The target is a bacterial protein containing a DtxR-type helix-turn-helix domain, a fold known from metal-dependent regulators of transcription. The site of interest combines a loop between two helices with a neighboring pair of short strands, and the binder is a nanobody.

Target sequence: MNNNSTTESSENYLETILMLSKRLPVVRSVDIANELDFKKSSVSIAMKNLREKDYITVTDAGFIYLTDAGRRIAEMIYERHEFLSAWLVSLGVDEETATEDACKIEHVISKDSFEAIKNFVRNS

Starting nanobody: QLQLVESGGGLVQAGGSMRLSCAASGSLADYRAGWHRQAPGKQRELVAAIYGDNTVYDDSVKGRFTISRDNTKNTVYLQMNSLKVEDTAVYYCARYDSDPYGPEYWGQGTQVTVSS

The predicted pose of the binder on its target:
Amino acid sequence: MNNNSTTESSENYLETILMLSKRLPVVRSVDIANELDFKKSSVSIAMKNLREKDYITVTDAGFIYLTDAGRRIAEMIYERHEFLSAWLVSLGVDEETATEDACKIEHVISKDSFEAIKNFVRNS
Amino acid sequence: QLQLVESGGGLVQAGGSMRLSCAASGSLADYRAGWHRQAPGKQRELVAAIYGDNTVYDDSVKGRFTISRDNTKNTVYLQMNSLKVEDTAVYYCARYDSDPYGPEYWGQGTQVTVSS
Repeated sequence: MNNNSTTESSENYLETILMLSKRLPVVRSVDIANELDFKKSSVSIAMKNLREKDYITVTDAGFIYLTDAGRRIAEMIYERHEFLSAWLVSLGVDEETATEDACKIEHVISKDSFEAIKNFVRNS
Repeated sequence: QLQLVESGGGLVQAGGSMRLSCAASGSLADYRAGWHRQAPGKQRELVAAIYGDNTVYDDSVKGRFTISRDNTKNTVYLQMNSLKVEDTAVYYCARYDSDPYGPEYWGQGTQVTVSS
């Protein structure tokens, strides 16, 4: 029933992999666990699920890469995060609150609603 | 065919230091490279990796080991300080393909033995 929690969890992992890949030479499940402060066993299960969905690949050395499909999802979530966070700050929300709320909104908002907000803000 | 040759291994007392070198027969400049180790009866595990200015270390070696490279010599180094008996393993140099399904190149390995 709680499909949003499952989708949010997968999207959160994919966004985290994208972010880590920008600053680490390789990404492993332990790097994700450390970043999110999650148990390694939980991250290992999540990586298996993402691999089965063809959103990531894992090399023999244990390195995690986004597939094209996984990257598209991660980049979509990252764009929403950056835009929503910056928008909330511009409205007077402190940075910590804006980041936290952007993280919650980015997973549940529809593409059409996000684009409508983006267009409104840009035309204001 | 890229060849990787490790050197610098041997016997060292706990608390000591050792530097491993990995000479490549081709360029490392645009590739990810790293060091792995395999202790007796265990799986090979990442020790450190480098790509451009970015590095990552296994938690067990952070603060003690430093990976570096010299692109003019096509060489990757692993400086190992404050060595522990648990660091005893065969150490392998690797170069990873930019394609996650592409070939990975591995050296023959060099034994590091840390005595108490």

On the target, the loop runs from Leu24 to Arg28, and the strand region includes Thr57, Thr59, Phe63 and Tyr65. Residues are numbered sequentially along each chain, without an antibody numbering scheme. All structures and effects on binding here are a prediction model's presumably reasonable guesses, and none has been measured.

Each variant mutates the running best. At first that is the starting nanobody, which the calculation cannot place on the target with confidence.

## Tyr51→Met and Asp58→Thr

The first variant combines Tyr51→Met and Asp58→Thr in the nanobody's CDR2, and it ranks worse than the start. It gives up an aromatic ring and a negative charge, but neither design has a reliable pose, so contacts cannot explain the difference. Both mutations are dropped.

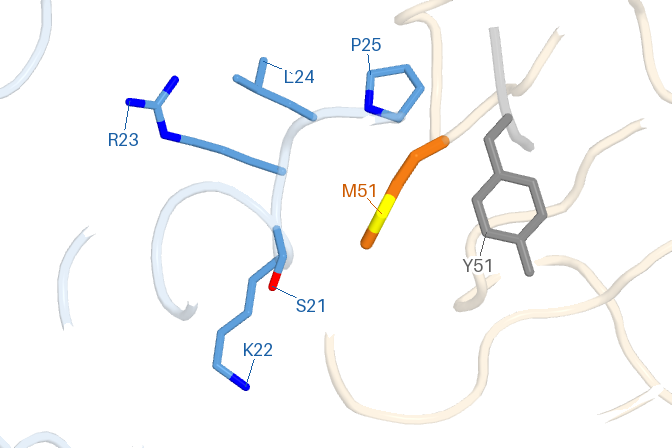
Tyr51→Met, with the old side chain in gray, the new one in orange, and target residues Ser21 through Pro25 in blue. Here and below, any dashes link polar atoms that lie close in one sampled model; the discussion ignores those that don't recur across predictions.

## Asn54→Trp

Asn54→Trp, also in CDR2, is predicted to weaken binding. A small polar amide becomes the bulkiest aromatic side chain, and the nanobody still has no dependable placement from which to read a cause. The starting design remains the running best.

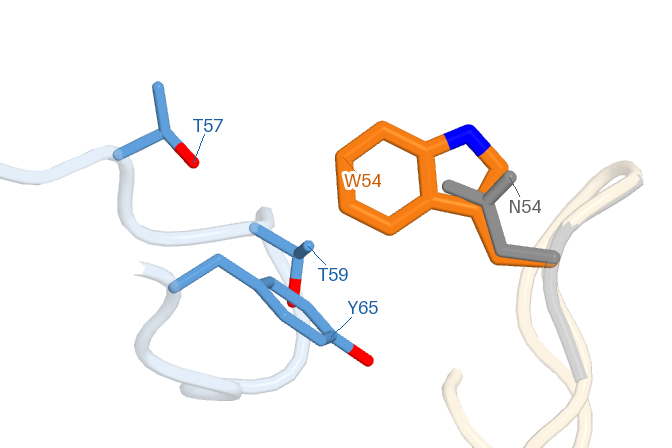
Asn54→Trp with target Thr57, Thr59 and Tyr65, the old binder superimposed on the new pose.

## Val56→Leu

With Val56→Leu in CDR2, computed binding goes up. A credible pose now appears, in which Leu56 rests against Pro25 in the target's loop. Leucine reaches one carbon farther than valine, which may be what it takes to meet the nonpolar proline ring. This variant becomes the running best.

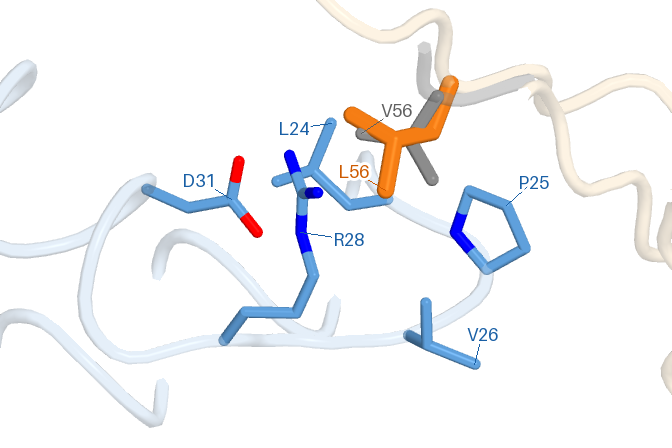
Val56→Leu with target Leu24, Pro25, Val26, Arg28 and Asp31.

## Asn54→Leu and Gly102→Pro

Pairing Asn54→Leu in CDR2 with Gly102→Pro in CDR3 ranks far worse. In the running best, Asn54 lies against target Arg23, while Gly102 has no lasting contact with the target. The variant loses its well-defined pose. Proline could restrict the shape of CDR3, or leucine could fit poorly in these surroundings, but the pair does not separate those possibilities. Neither is kept.

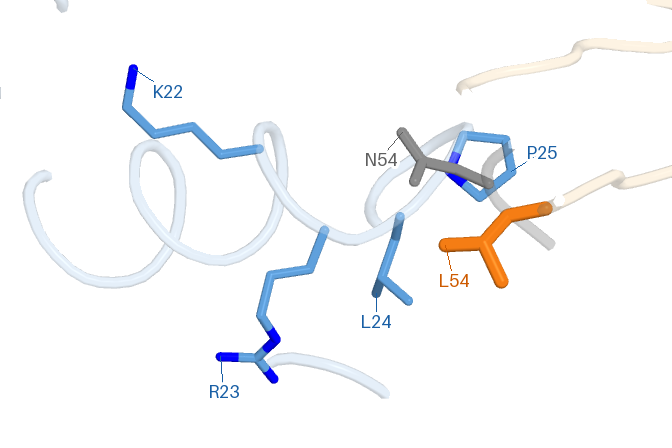
Asn54→Leu with target Lys22, Arg23, Leu24 and Pro25.

## Tyr51→Arg

The calculation disfavors Tyr51→Arg in CDR2. Tyr51 sits against target Pro25, a common pairing of an aromatic ring with proline. With a flexible, charged arginine in its place, the pose becomes uncertain, perhaps because nothing in this design makes up for the lost ring. The running best is unchanged.

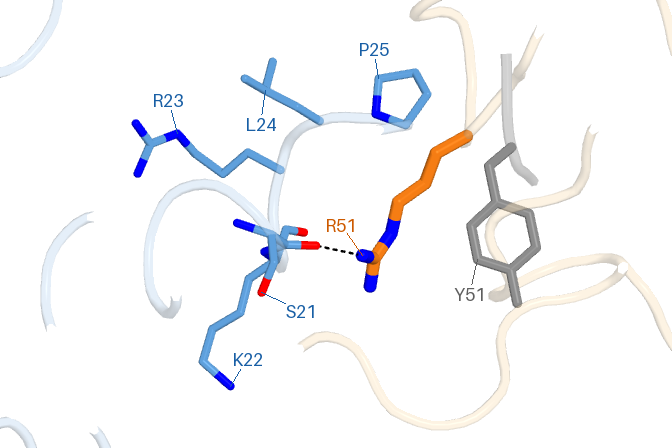
Tyr51→Arg alongside target residues Ser21 through Pro25.

## Tyr51→Arg and Asn54→Leu

Made together, Tyr51→Arg and Asn54→Leu are expected to enhance affinity. Arg51 retains the contact that tyrosine had with target Pro25 and adds hydrogen bonds to the backbone of target Ser21 and Leu24. Where Asn54 met only Arg23, Leu54 lies across target Arg23, Leu24 and Pro25.

The end of a helix often exposes backbone carbonyls, which suit arginine's hydrogen-bond donors. Yet Arg51 alone ranks worse, so its benefit here depends on Leu54. Plausibly, leucine's broader packing holds the loop where arginine can reach it. Both mutations are carried forward.

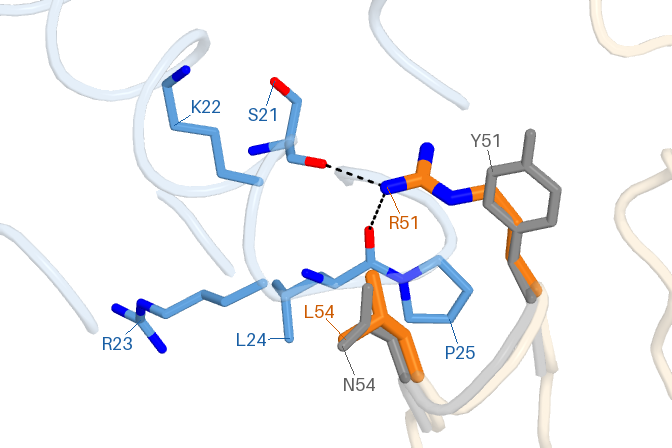
Tyr51→Arg and Asn54→Leu with target residues Ser21 through Pro25.

## Ile50→Asp and Arg51→Leu

Computed binding falls sharply with Ile50→Asp and Arg51→Leu in CDR2. Beforehand, Ile50 only grazes target Pro25, while Arg51 bonds to the target backbone. Afterward, no reliable pose remains. Leucine's side chain cannot make those hydrogen bonds, and aspartate puts a charge where a hydrophobic residue stood, so either could be responsible. The pair is discarded.

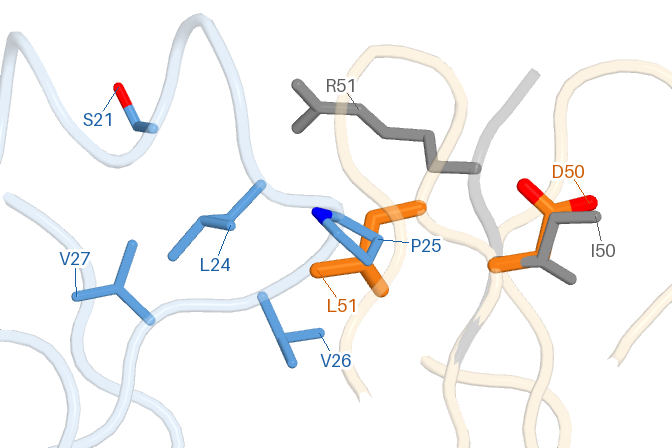
Ile50→Asp and Arg51→Leu, overlaid on the earlier pose, with target Ser21 and Leu24 through Val27.

## Ala49→His

Ala49→His in CDR2 is strongly disfavored by the calculation. Alanine's methyl group sits against target Pro25, and with histidine the nanobody can no longer be placed confidently. A likely reading is that the space beside the proline is too tight for a larger, more polar ring. Ala49 stays.

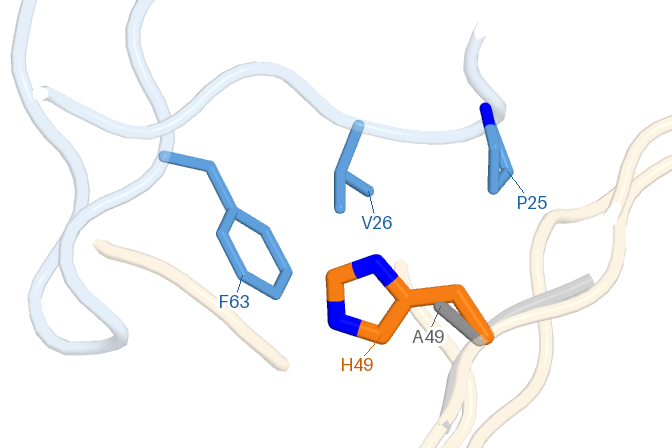
Ala49→His, overlaid on the earlier pose, with target Pro25, Val26 and Phe63.

## Tyr101→Phe

In CDR3, Tyr101→Phe is predicted to weaken binding greatly. Tyr101 leans on Thr57 in a target strand, and removing just its hydroxyl leaves the pose uncertain. No hydrogen bond from that hydroxyl to the target is evident, so the contacts do not explain the size of the loss. The tyrosine is retained.

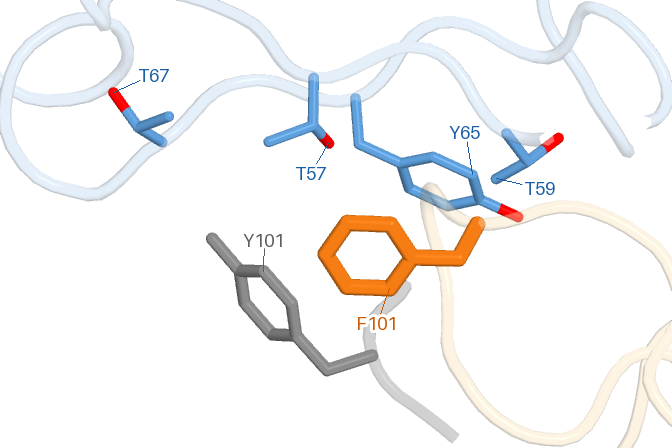
Tyr101→Phe, placed on the earlier pose, with target Thr57, Thr59, Tyr65 and Thr67.

## Thr55→Leu

The CDR2 mutation Thr55→Leu ranks far worse. Thr55 only brushes target Leu24 and Pro25, yet the variant has no convincing pose. So light a contact hardly accounts for that. Threonine may instead help shape the stretch that presents the binder's Leu54 and Leu56, and it stays in the running best.

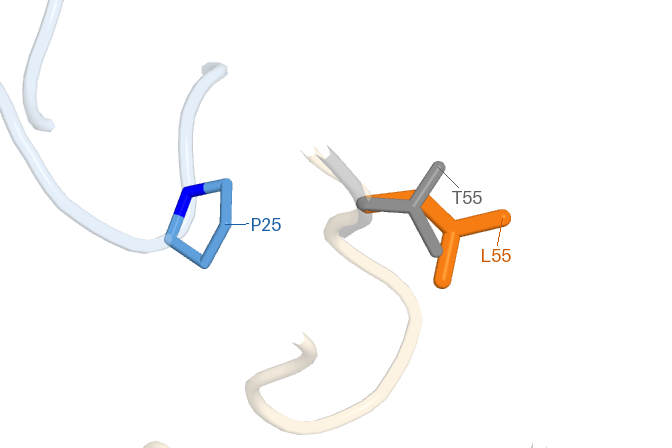
Thr55→Leu, superimposed on the earlier pose, with target Pro25.

## Leu56→Ile and Asp58→Asn

Leu56→Ile with Asp58→Asn is expected to reduce affinity substantially. In the running best, Leu56 contacts target Pro25 and Asp58 forms a salt bridge with target Arg28, whereas the variant has no settled placement. Both mutations roughly preserve size, but isoleucine branches closer to the backbone and asparagine lacks the negative charge. Altered packing, a lost charge pair or both could be the cause, and neither mutation is kept.

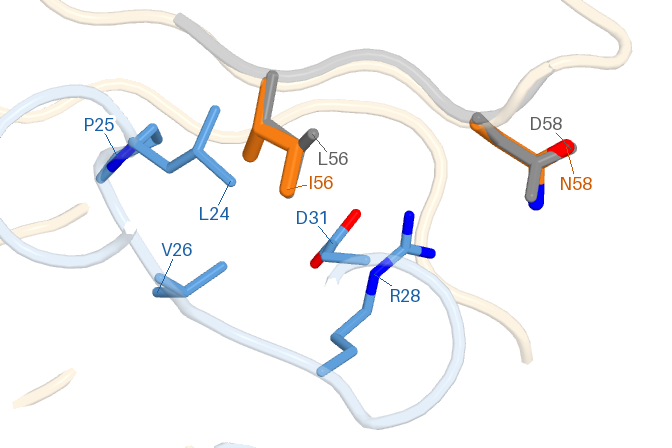
Leu56→Ile and Asp58→Asn, overlaid on the earlier pose, with target Leu24, Pro25, Val26, Arg28 and Asp31.

## Arg32→Ala

Arg32→Ala in CDR1 is predicted to strengthen binding. Arg32 hydrogen-bonds to the backbone of target Pro25 and lies against Tyr65, while alanine only skims target Pro25 and Val26.

The gains appear elsewhere. The binder's Arg51 now bonds to the Pro25 backbone, and its Pro100 gains both packing and a backbone hydrogen bond with target Thr57. Removing a long side chain seems to let its neighbors settle more closely, even though it made contacts of its own. Ala32 joins the running best.

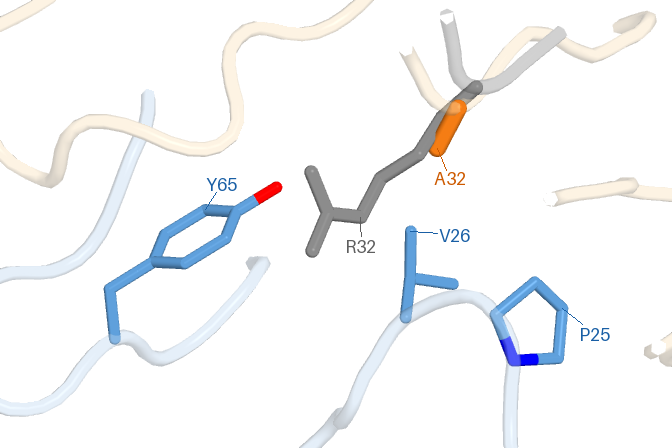
Arg32→Ala with target Pro25, Val26 and Tyr65.

## Arg51→Ser and Leu54→Phe

The calculation strongly disfavors Arg51→Ser combined with Leu54→Phe. By now Arg51 bonds to the backbone of target Ser21, Leu24 and Pro25, and Leu54 covers target Arg23 through Pro25. Replacing both leaves no trustworthy pose. Serine is probably too short to span those backbone groups, and phenylalanine may crowd the loop, though their effects cannot be separated. Arg51 and Leu54 remain.

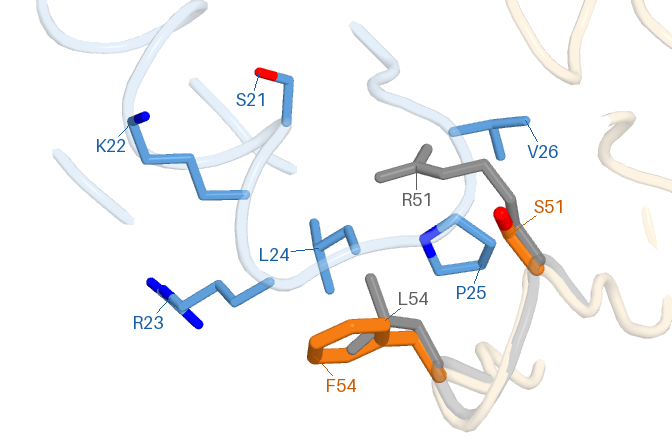
Arg51→Ser and Leu54→Phe, placed on the earlier pose, with target residues Ser21 through Val26.

## Pro103→Arg

Pro103→Arg in CDR3 ranks better. Neither residue makes a consistent contact with the target, but the binder's adjacent Glu104 gains a hydrogen bond to the backbone of target Ala61. The benefit therefore looks indirect: releasing proline's constraint on the backbone may let Glu104 move into position. Whether arginine's charge matters is unclear. The mutation is carried forward.

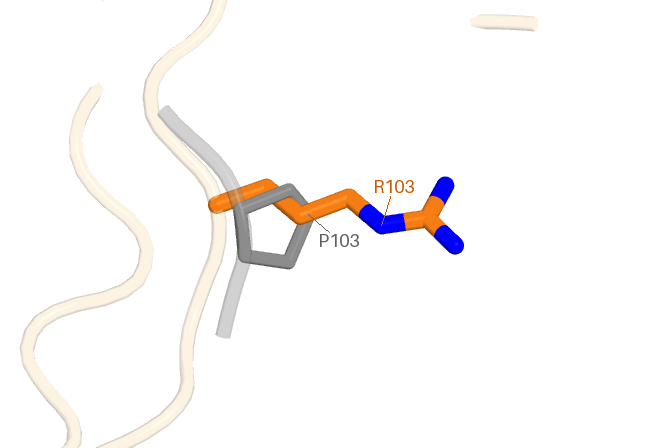
Pro103→Arg, with no target residue near enough to be drawn.

## Arg51→Ile

With Arg51→Ile, computed binding goes down steeply. Arginine both touches target Pro25 and bonds to the backbone around it, and the pose becomes unreliable without it. Isoleucine offers nonpolar surface but no side-chain donors. Because this mutation comes alone, it is the clearest sign that the interface now relies on Arg51, probably for its reach and hydrogen bonds. The arginine is kept.

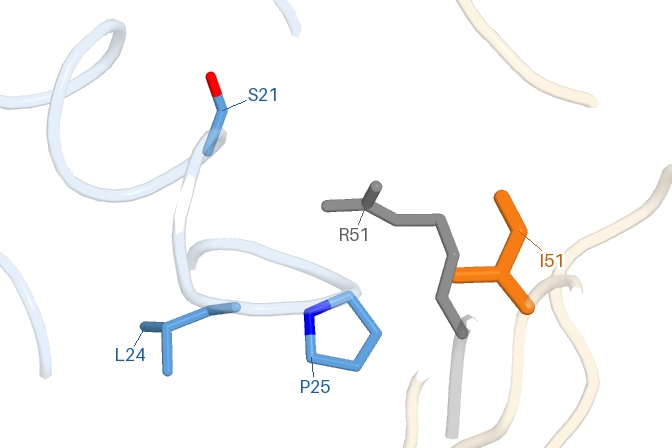
Arg51→Ile with target Ser21, Leu24 and Pro25.

## Gly102→Pro

On its own, Gly102→Pro leaves computed binding about the same. Glycine has no persistent target contact, whereas Pro102 meets target Tyr65. Meanwhile, the binder's Pro100 loses its backbone hydrogen bond to target Thr57 and its packing against Tyr65 and Leu66. The gain and losses appear to cancel, and the running best keeps Gly102.

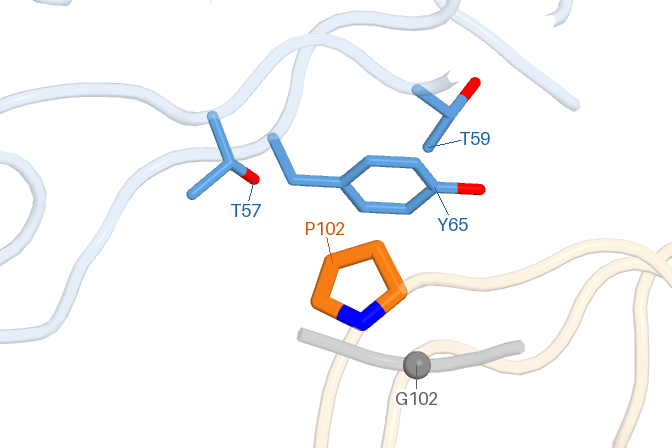
Gly102→Pro with target Thr57, Thr59 and Tyr65.

## Ser98→Ala

Ser98→Ala in CDR3 ranks about level with the running best. Serine makes only glancing contact with target Tyr65, while alanine sits more fully against it. A methyl group suits an aromatic surface, but the added contact is apparently too modest to matter. Ser98 stays.

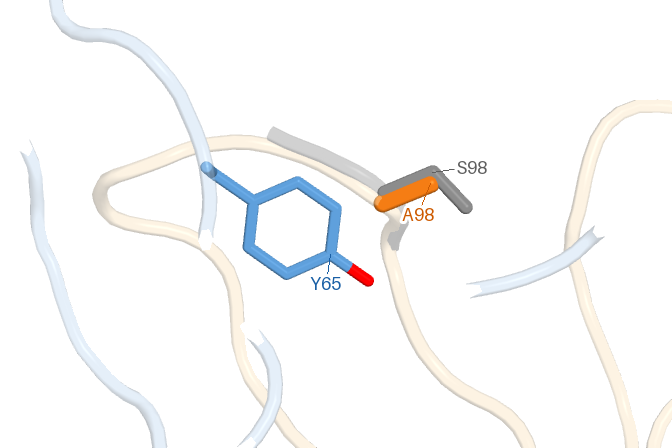
Ser98→Ala beside target Tyr65.

## What this target wants from a binder

The overall best design carries Arg32→Ala, Tyr51→Arg, Asn54→Leu, Val56→Leu and Pro103→Arg. It ranks far better than the start, and its interface is predicted with moderate confidence.

Final nanobody: QLQLVESGGGLVQAGGSMRLSCAASGSLADYAAGWHRQAPGKQRELVAAIRGDLTLYDDSVKGRFTISRDNTKNTVYLQMNSLKVEDTAVYYCARYDSDPYGREYWGQGTQVTVSS

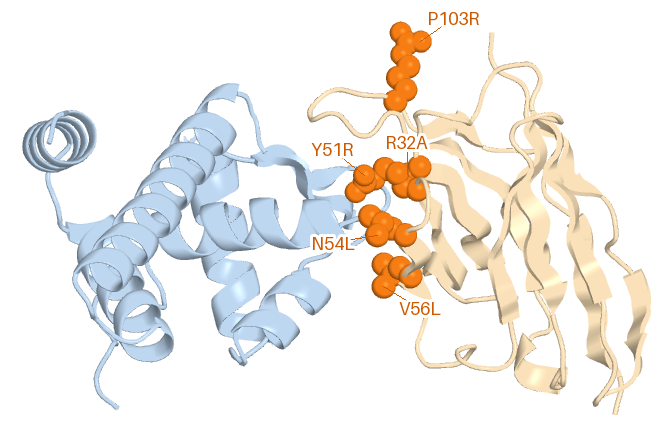
The whole final complex, with the target in pale blue, the binder in pale orange, and side chains that differ from the start as orange spheres.

The predictions favor a binder that surrounds target Pro25 with well-fitted nonpolar side chains: a small alanine at binder position 49 and leucines at 54 and 56. They also favor a long hydrogen-bond donor, Arg51, reaching the backbone of target Ser21, Leu24 and Pro25, provided Leu54 accompanies it. The binder's acidic Asp58 complements target Arg28 in an intermediate design, although no variant isolates its contribution.

The rest of the modelled interface comes from CDR3 and the framework. The binder's Pro100 and Tyr101 meet target Thr57, Tyr96 lies against target Val26 and Phe63, and Glu104 hydrogen-bonds to target Thr59 and the Ala61 backbone. Framework Leu46 contacts target Arg28 and Phe63, and Trp106 rests on target Ala61. Of these binder residues, only Tyr101 is tested directly. The calculation also prefers alanine to arginine at 32 and arginine to proline at 103, apparently because they let other residues engage.

The predictions argue against histidine at 49, leucine at 55, removing the Tyr101 hydroxyl, and replacing Arg51 with a shorter or nonpolar side chain once its hydrogen bonds are in place. Extra packing against target Tyr65 from position 98 or 102 brings no computed gain.